The target was serine-threonine kinase receptor-associated protein from Mesangiospermae, in a sequence that may cover only one domain. Its partner was a 66-residue minibinder.

Target sequence: MRPILMKGHERPLTFLKYNREGDLLFSCAKDHTPTVWFADNGERLGTYKGHNGAVWCCDVSQTGESVLTIKGPHGRINRAVWGPLNKTIISAGEDAVIRIWDSETGQLLKKSDKETGHQKPITSLSKSASGSHFLSGSLDKSAKLWDARTLTLIKAYVTERPVNACAISPLLDHVVIGGGQDASHVTTTDRRAGKFEAKFFHKILQEEIGGVKGHFGPINALAFNPDGRSFASGGEDGYVRLHHFDPDYFNIKM

Starting binder sequence: MFKMRLKVNDKEYKDIVSIDMDLDEDGKIEKLLLLVAKENEDGSYTFKIYLFDSSQISSFEFLPQQ

The predicted pose of the binder on its target:
Amino acid sequence: MRPILMKGHERPLTFLKYNREGDLLFSCAKDHTPTVWFADNGERLGTYKGHNGAVWCCDVSQTGESVLTIKGPHGRINRAVWGPLNKTIISAGEDAVIRIWDSETGQLLKKSDKETGHQKPITSLSKSASGSHFLSGSLDKSAKLWDARTLTLIKAYVTERPVNACAISPLLDHVVIGGGQDASHVTTTDRRAGKFEAKFFHKILQEEIGGVKGHFGPINALAFNPDGRSFASGGEDGYVRLHHFDPDYFNIKM
Amino acid sequence: MFKMRLKVNDKEYKDIVSIDMDLDEDGKIEKLLLLVAKENEDGSYTFKIYLFDSSQISSFEFLPQQ
């Protein structure tokens, strides 16, 4: 698989998102220069430098956000995503506990336990296309697939590196996991060789089915195109990589 | 940990540690969740989660770091 390299940022990537049609990819980095790319060829559609074109507007409407305030001794929250139908919020953070909150009241509804949950800080949460499941990534070198309504552990995927990013294919029974930097075993060889890898697992069988190397630093963002025929990766090296799957990917057996 | 700044409807949101957002077919925001974390003086954390739907967003802008 040969990615399209898209250099639009000088700083680490913090964000990648496709539109619903899957023809546009949005990226943002620490320099906060949002960039819009065509998802098929990686050409910059509407770049913004100096904020021209970076402002997204919905239809004009009355404003008024809802605010939930969460207090307590549960350490830092690192990620939060909408739960199913926007009725809940799923959070994860430094105490390695996944929590589900009522989006209207802020009441804690569920939390993961030590036996099924992560053993180190959680760095990533990613929803399935339908929102029925989500994938959590952790410094404990694993990603875990959960039922988003019940918080039931379904599958676990173990890797050699801490997990910084993860995503679920909308087309095939595949997940992708972005490798982080192991603080206890860092070498310059890993960086120069492009050894930071987007690793693919079969979602049901929990077996590694392949990987894409080439990042020169931790992978911080992963997203599948909604059609499942491509994905994007971004990380500390500041590159967005657009990966189109070749026909062999769709013919992977057992 | 990366912290982001955003401006939504002329209001600035600082210390954003996580964003969840859904885009429609035209690239406009349908749902937005902002997780804001502030460390209190005693070392504890206060978290605010700002929730928007498309009817509550008239403008949106990533802001440069200060």

The site covered several target strands, including T14 to Y18, S66 to I70 and N78 to W82, and their neighboring loops. It mixed hydrophobic side chains such as W56 and I89 with charged ones such as R20, E65 and K127. All structures and binding outcomes here were computational estimates, and none was measured. Substitutions were made in the binder, and each candidate was compared with the parent sequence, meaning the best design up to that point.

The first candidate changed S to N at position 18, M to I at position 21 and P to H at position 64. It was predicted to bind about as tightly as the parent sequence, which was kept. On the binder's third strand, N18 preserved serine's hydrogen bond to the backbone of target A80, suggesting that either small polar residue could serve. I21 lost contact with target F15 but kept its backbone bond to target K17, while H64 only grazed the surface.

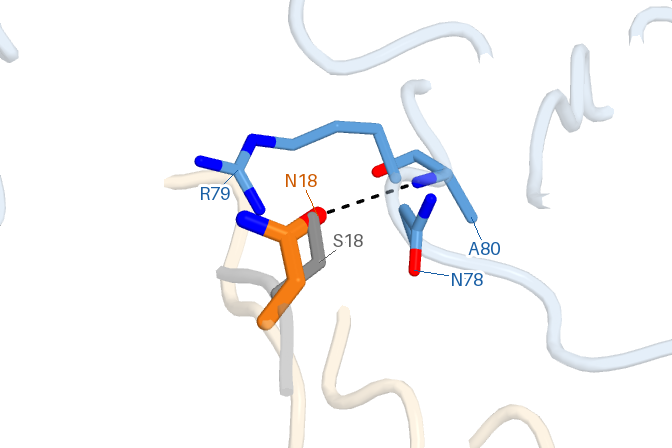
S to N at position 18 near target N78, R79 and A80, with the old side chain in gray, the new one in orange and target residues in blue. Here and below, any dashes link polar atoms that lie close in one sampled model; a bond that most other predictions lack is treated as absent in the text.

Next came Y to E at position 50, E to M at position 61 and Q to H at position 65. Predicted binding was weaker, and the candidate was dropped. It could not be placed reliably on the target, so its contacts were unknown. Binder Y50 had rested against target E65 and V67, and a glutamate there may have traded an aromatic surface for charge repulsion. The other substitutions could also have contributed, since binder E61 had touched target V55 and binder Q65 had hydrogen-bonded to target H32.

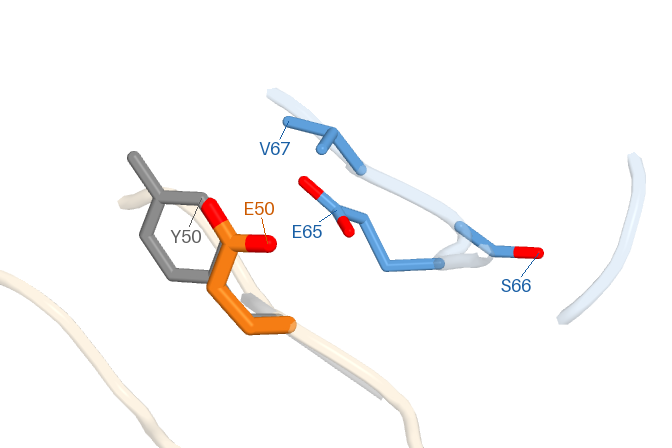
Y to E at position 50, with target E65, S66 and V67.

Changing F to Y at position 2 and E to K at position 25 left predicted binding essentially unchanged. In the binder's N-terminal loop, Y2 still lay against target P12, T14 and K30, and its hydroxyl allowed a hydrogen bond to target E236. Binder K25 removed a like-charge pairing with target E21 but lost a backbone bond to target N19. These effects may have cancelled, and neither substitution was kept.

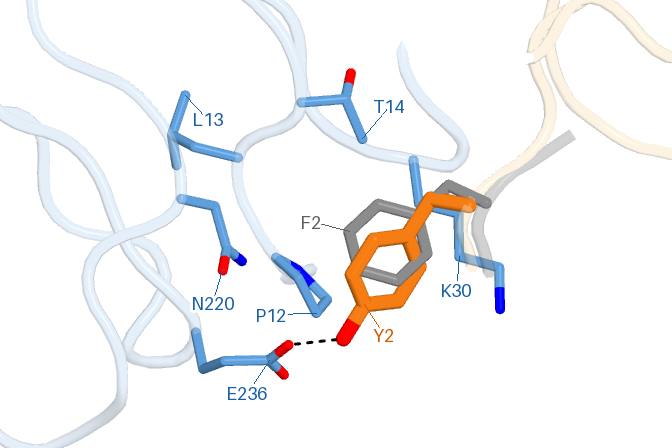
F to Y at position 2, with target P12, T14, K30 and E236.

With D to E at position 20 and F to A at position 60, the binder was predicted to bind much as before, and the parent sequence stayed. The longer binder E20 remained against target V81 but lost the salt bridge to target K127 and the bond to the target W82 backbone. On the binder's sixth strand, A60 kept both its backbone pairing and its contact with target W56, suggesting that the ring was dispensable.

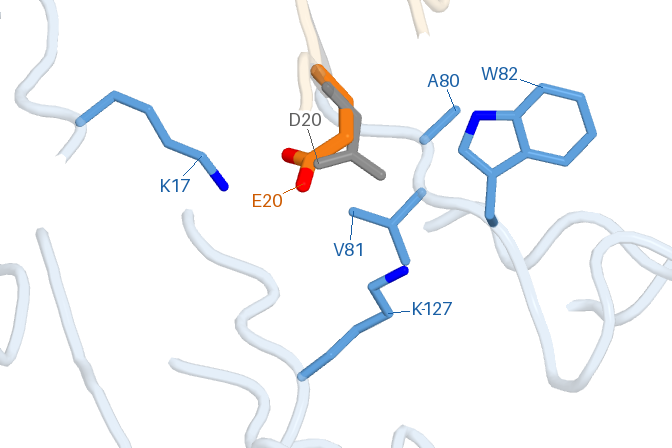
D to E at position 20, with target V81, W82 and K127.

A candidate with E to K at position 30 and F to Y at position 47 was predicted to bind no more tightly or weakly, and was set aside. Binder K30 turned a salt bridge with target R20 into a meeting of positive charges. On the fifth strand, binder Y47 gained a hydrogen bond to the backbone of target I77 but lost contact with target G75. Either the effects were small or they offset each other.

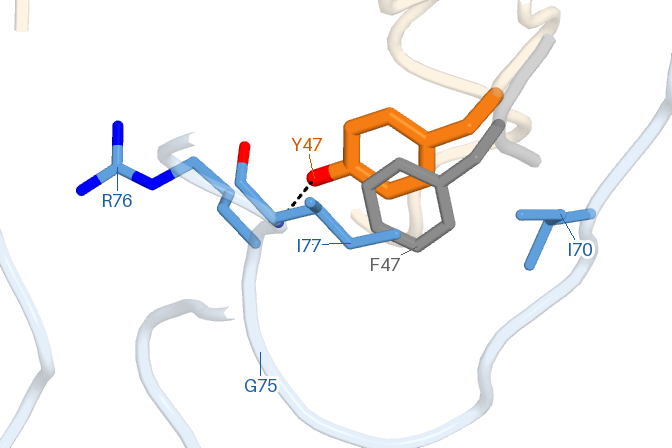
F to Y at position 47, with target I70, G75, R76 and I77.

F to Y at position 2 was then paired with T to S at position 46. Predicted binding stayed level, so the parent sequence remained. Binder Y2 again bonded to target E236, while the smaller binder S46 lost threonine's contact with target K71.

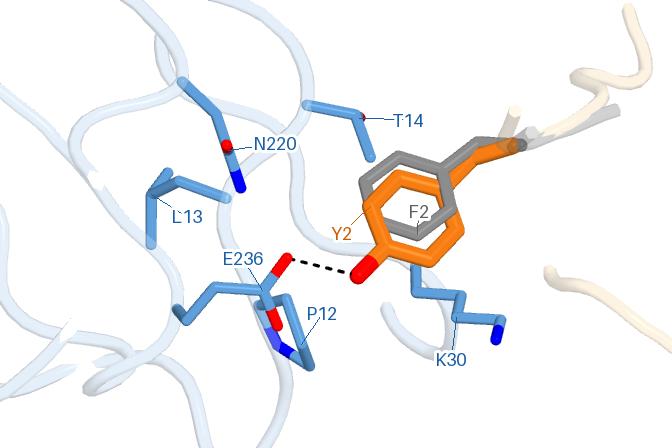
F to Y at position 2, with target P12, T14, K30 and E236.

Combining F to Y at position 2, S to D at position 18 and K to N at position 31 gave a candidate predicted to bind more weakly. It had no dependable binding geometry and was discarded. Because Y2 had been tolerated before, the other substitutions were likelier causes. Serine and asparagine at binder position 18 could both donate a hydrogen bond to the target A80 backbone, which a charged aspartate could not. Shortening binder K31 may also have cost its contact with target N86.

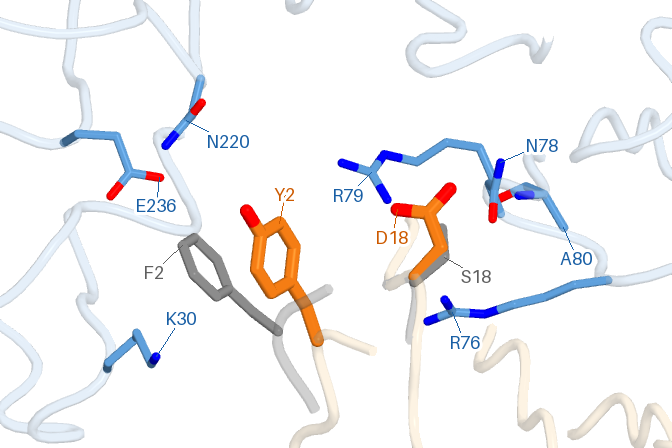
F to Y at position 2 and S to D at position 18, laid onto the earlier design's pose, with target K30, R79, A80 and E236.

The next substitutions were M to I at position 1, N to L at position 9 and E to A at position 25, all in loops. This candidate was predicted to bind more weakly and was not kept. Its position on the target was uncertain. Binder M1 had lain against target R76 and N78, binder E25 had bonded through its backbone to target N19, and binder N9 had lacked a steady partner. These contacts did not single out a cause.

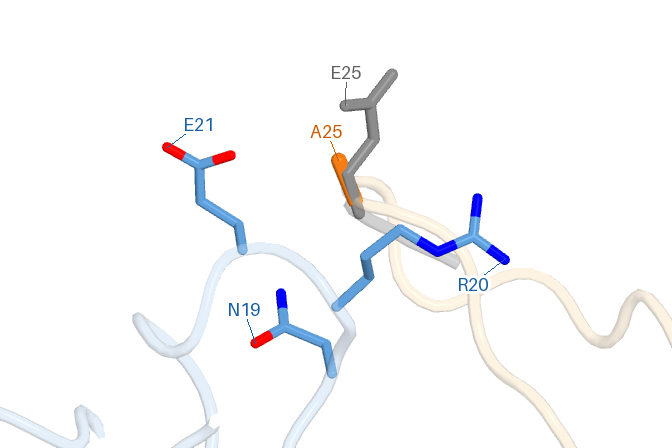
E to A at position 25, with target N19, R20 and E21.

F to Y at position 2 with Q to N at position 65 made little difference to predicted binding, and the parent sequence stood. The shorter binder N65 lost the hydrogen bond to target H32. Binder Y2 did not bond to target E236 this time, so that interaction appeared variable.

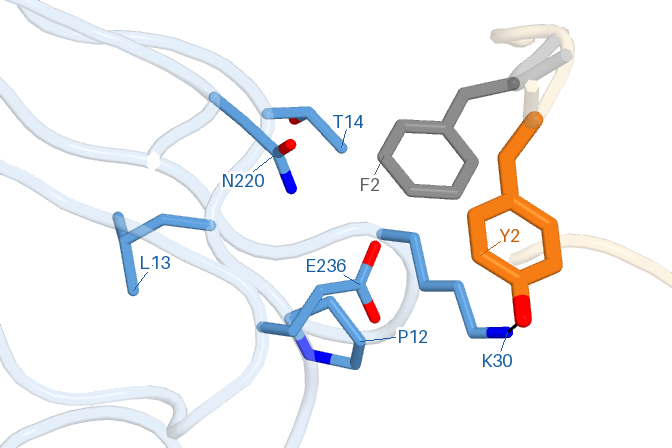
F to Y at position 2, with target P12, K30 and E236.

Another candidate joined F to Y at position 2 with F to N at position 47. It was predicted to bind more tightly and became the parent sequence. Binder N47 kept the strand pairing with target I70 and added hydrogen bonds to the backbone of target I70, G75 and I77. An amide can both donate and accept such bonds, which plausibly suited this loop better than a ring did. Binder Y2 bonded to target E236. Its earlier neutral results pointed toward N47, although that substitution was never tested alone.

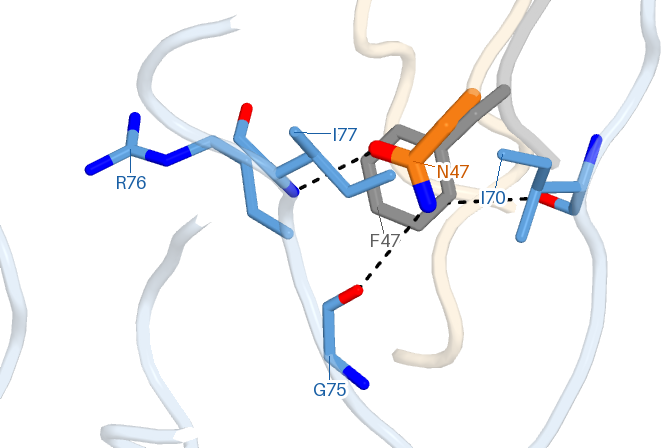
F to N at position 47, with target I70, G75, R76 and I77.

After S to D at position 58 and E to R at position 61, predicted binding was about the same, and neither was retained. In its loop, binder D58 exchanged contact with target V60 for contact with target Q62 and a backbone bond to target C58. Binder R61 lost glutamate's contact with target G50 and found no steady replacement.

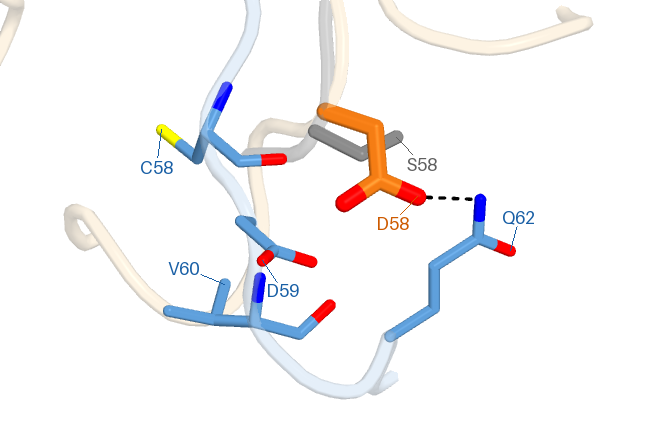
S to D at position 58, with target C58, V60 and Q62.

Y to F at position 2, N to Y at position 47 and P to D at position 64 were tried together. The candidate was predicted to bind more weakly and was dropped. Binder F2 lost target E236 and P12, and binder D64 lost proline's contact with target H32. Binder Y47 still bonded to the target I77 backbone but gave up asparagine's other side-chain bonds. This fitted a preference for a compact amide at position 47, without separating the causes.

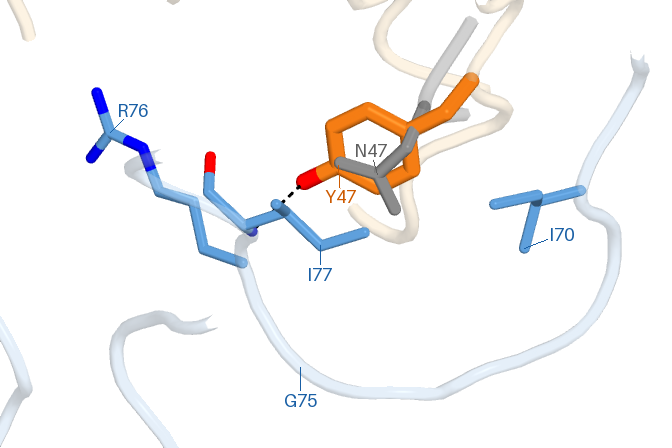
N to Y at position 47, with target I70, G75, R76 and I77.

The candidate carrying G to L at position 27, E to R at position 30 and F to G at position 60 was predicted to bind comparably, leaving the parent sequence in place. Binder L27 reached target L24 and V36, while binder R30 put another positive charge beside target R20. Binder G60 paired with the backbone of target W56 despite having no side chain, echoing the alanine result.

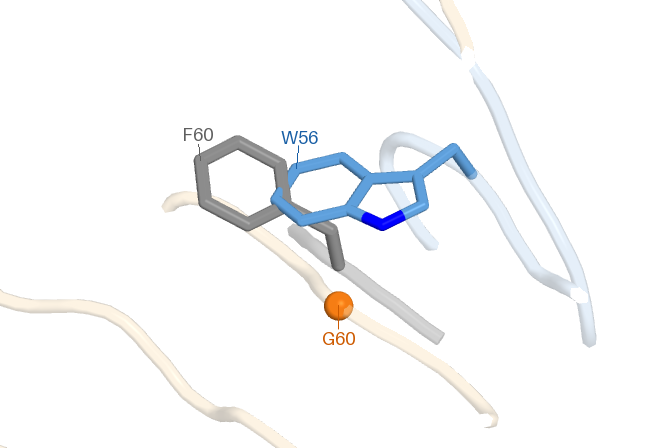
F to G at position 60, with target W56.

With K to E at position 31, L to R at position 51 and F to Y at position 62, predicted binding weakened, and the candidate was discarded. Binder R51 gained a salt bridge to target E104 and hydrogen bonds to target S103 but lost contact with target I89. Binder E31 bonded to target N86 but left target W82, and binder Y62 bonded to the target A29 backbone but left target F15. The new polar interactions apparently did not repay the lost hydrophobic contact.

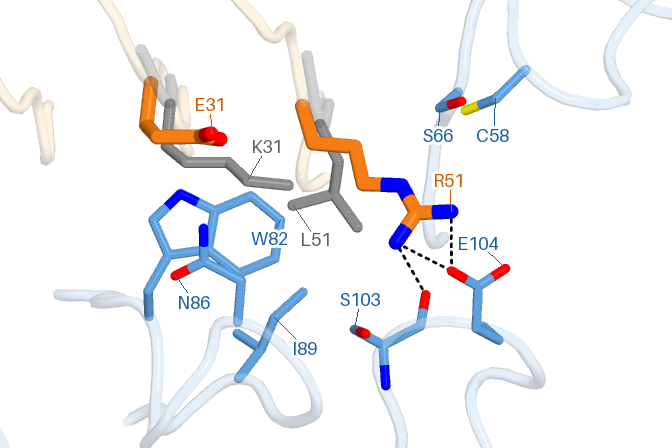
L to R at position 51 and K to E at position 31, with target W82, N86, I89, S103 and E104.

Next were D to E at position 22, K to F at position 31 and F to W at position 52. Tighter binding was predicted, and all were carried into the parent sequence. Binder D22 had only brushed target K17 and K127. The longer E22 formed a salt bridge to target K127, bonded to target N86 and touched target W82. On the fourth strand, binder F31 kept lysine's contacts with target W82 and N86, perhaps offering the tryptophan a better nonpolar partner. Binder W52 stayed against target E65. The individual contributions were unresolved.

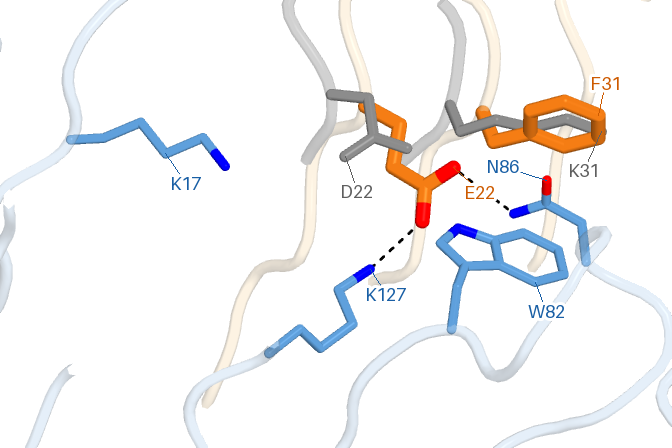
D to E at position 22 and K to F at position 31, with target K17, W82, N86 and K127.

M to S at position 1, K to T at position 3 and I to V at position 16 produced a candidate predicted to bind more tightly, which became the parent sequence. Binder M1 had by then no steady contact, whereas S1 hydrogen-bonded to target R76, and binder V17 also came against that arginine. Binder T3 and V16 made no lasting contacts, though removing binder K3 took a positive charge away from target K30. Any of these might have helped.

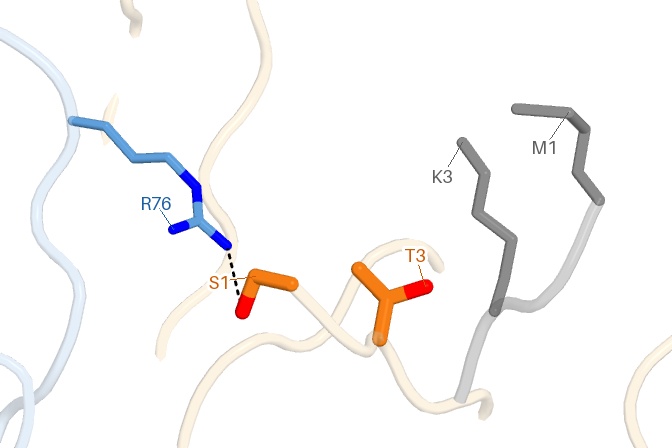
M to S at position 1 and K to T at position 3, with the old binder laid onto the new pose and target R76 drawn.

N to G at position 9 and F to M at position 31 gave weaker predicted binding, so the parent sequence was kept. Binder M31 still touched target W82 and N86, but binder E22 lost its contacts with both. A rigid ring may have supported this cluster better than a flexible chain. Binder G9 lost only a marginal contact with target T63, though it could have loosened its loop.

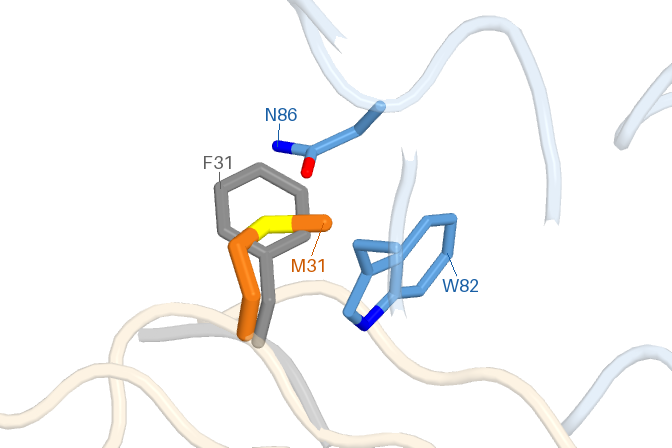
F to M at position 31, with target W82 and N86.

The best design carried S1, Y2, T3, V16, E22, F31, N47 and W52. It was predicted to bind far more tightly than the starting binder, with a confidently modelled interface.

Final binder sequence: SYTMRLKVNDKEYKDVVSIDMELDEDGKIEFLLLLVAKENEDGSYTNKIYLWDSSQISSFEFLPQQ

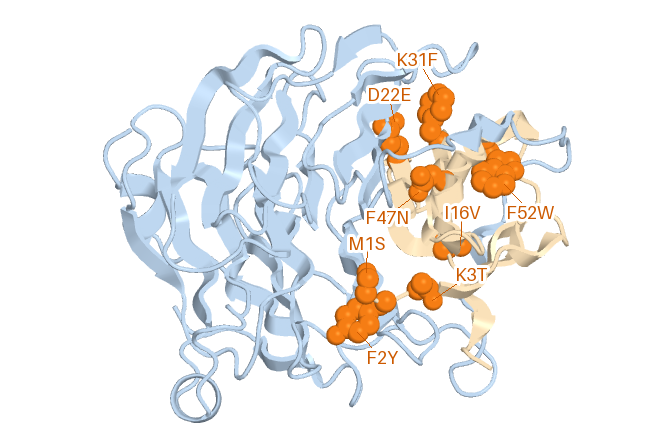
The final complex, with the target in pale blue, the binder in pale orange and side chains that differ from the start as orange spheres.

The predictions favored a binder that paired the backbone of positions 47, 49 and 51 with target I70, L68 and S66, with a compact amide at 47 to bond to the adjoining loop. Leucines at binder positions 33, 35 and 51 covered the hydrophobic surface from target I77 to W82 and I89. Beside them, the favored combination was an aromatic residue at 31 against target W82 and a glutamate at 22 reaching target K127 and N86. Serine at 1 and tyrosine at 2 supplied hydrogen bonds to target R76 and E236, though tyrosine showed no clear benefit in other combinations. Binder position 60 tolerated small residues, and position 30 tolerated charge reversal.

The predictions disfavored candidates with an acid at binder position 18 or 50, arginine at 51, a ring in place of N47, or asparagine, glutamate or methionine at 31. Each came with other substitutions, so these cautions remained inferences. Overall, the models favored adding polar bonds where they left the hydrophobic contacts around target W82 and I89 intact.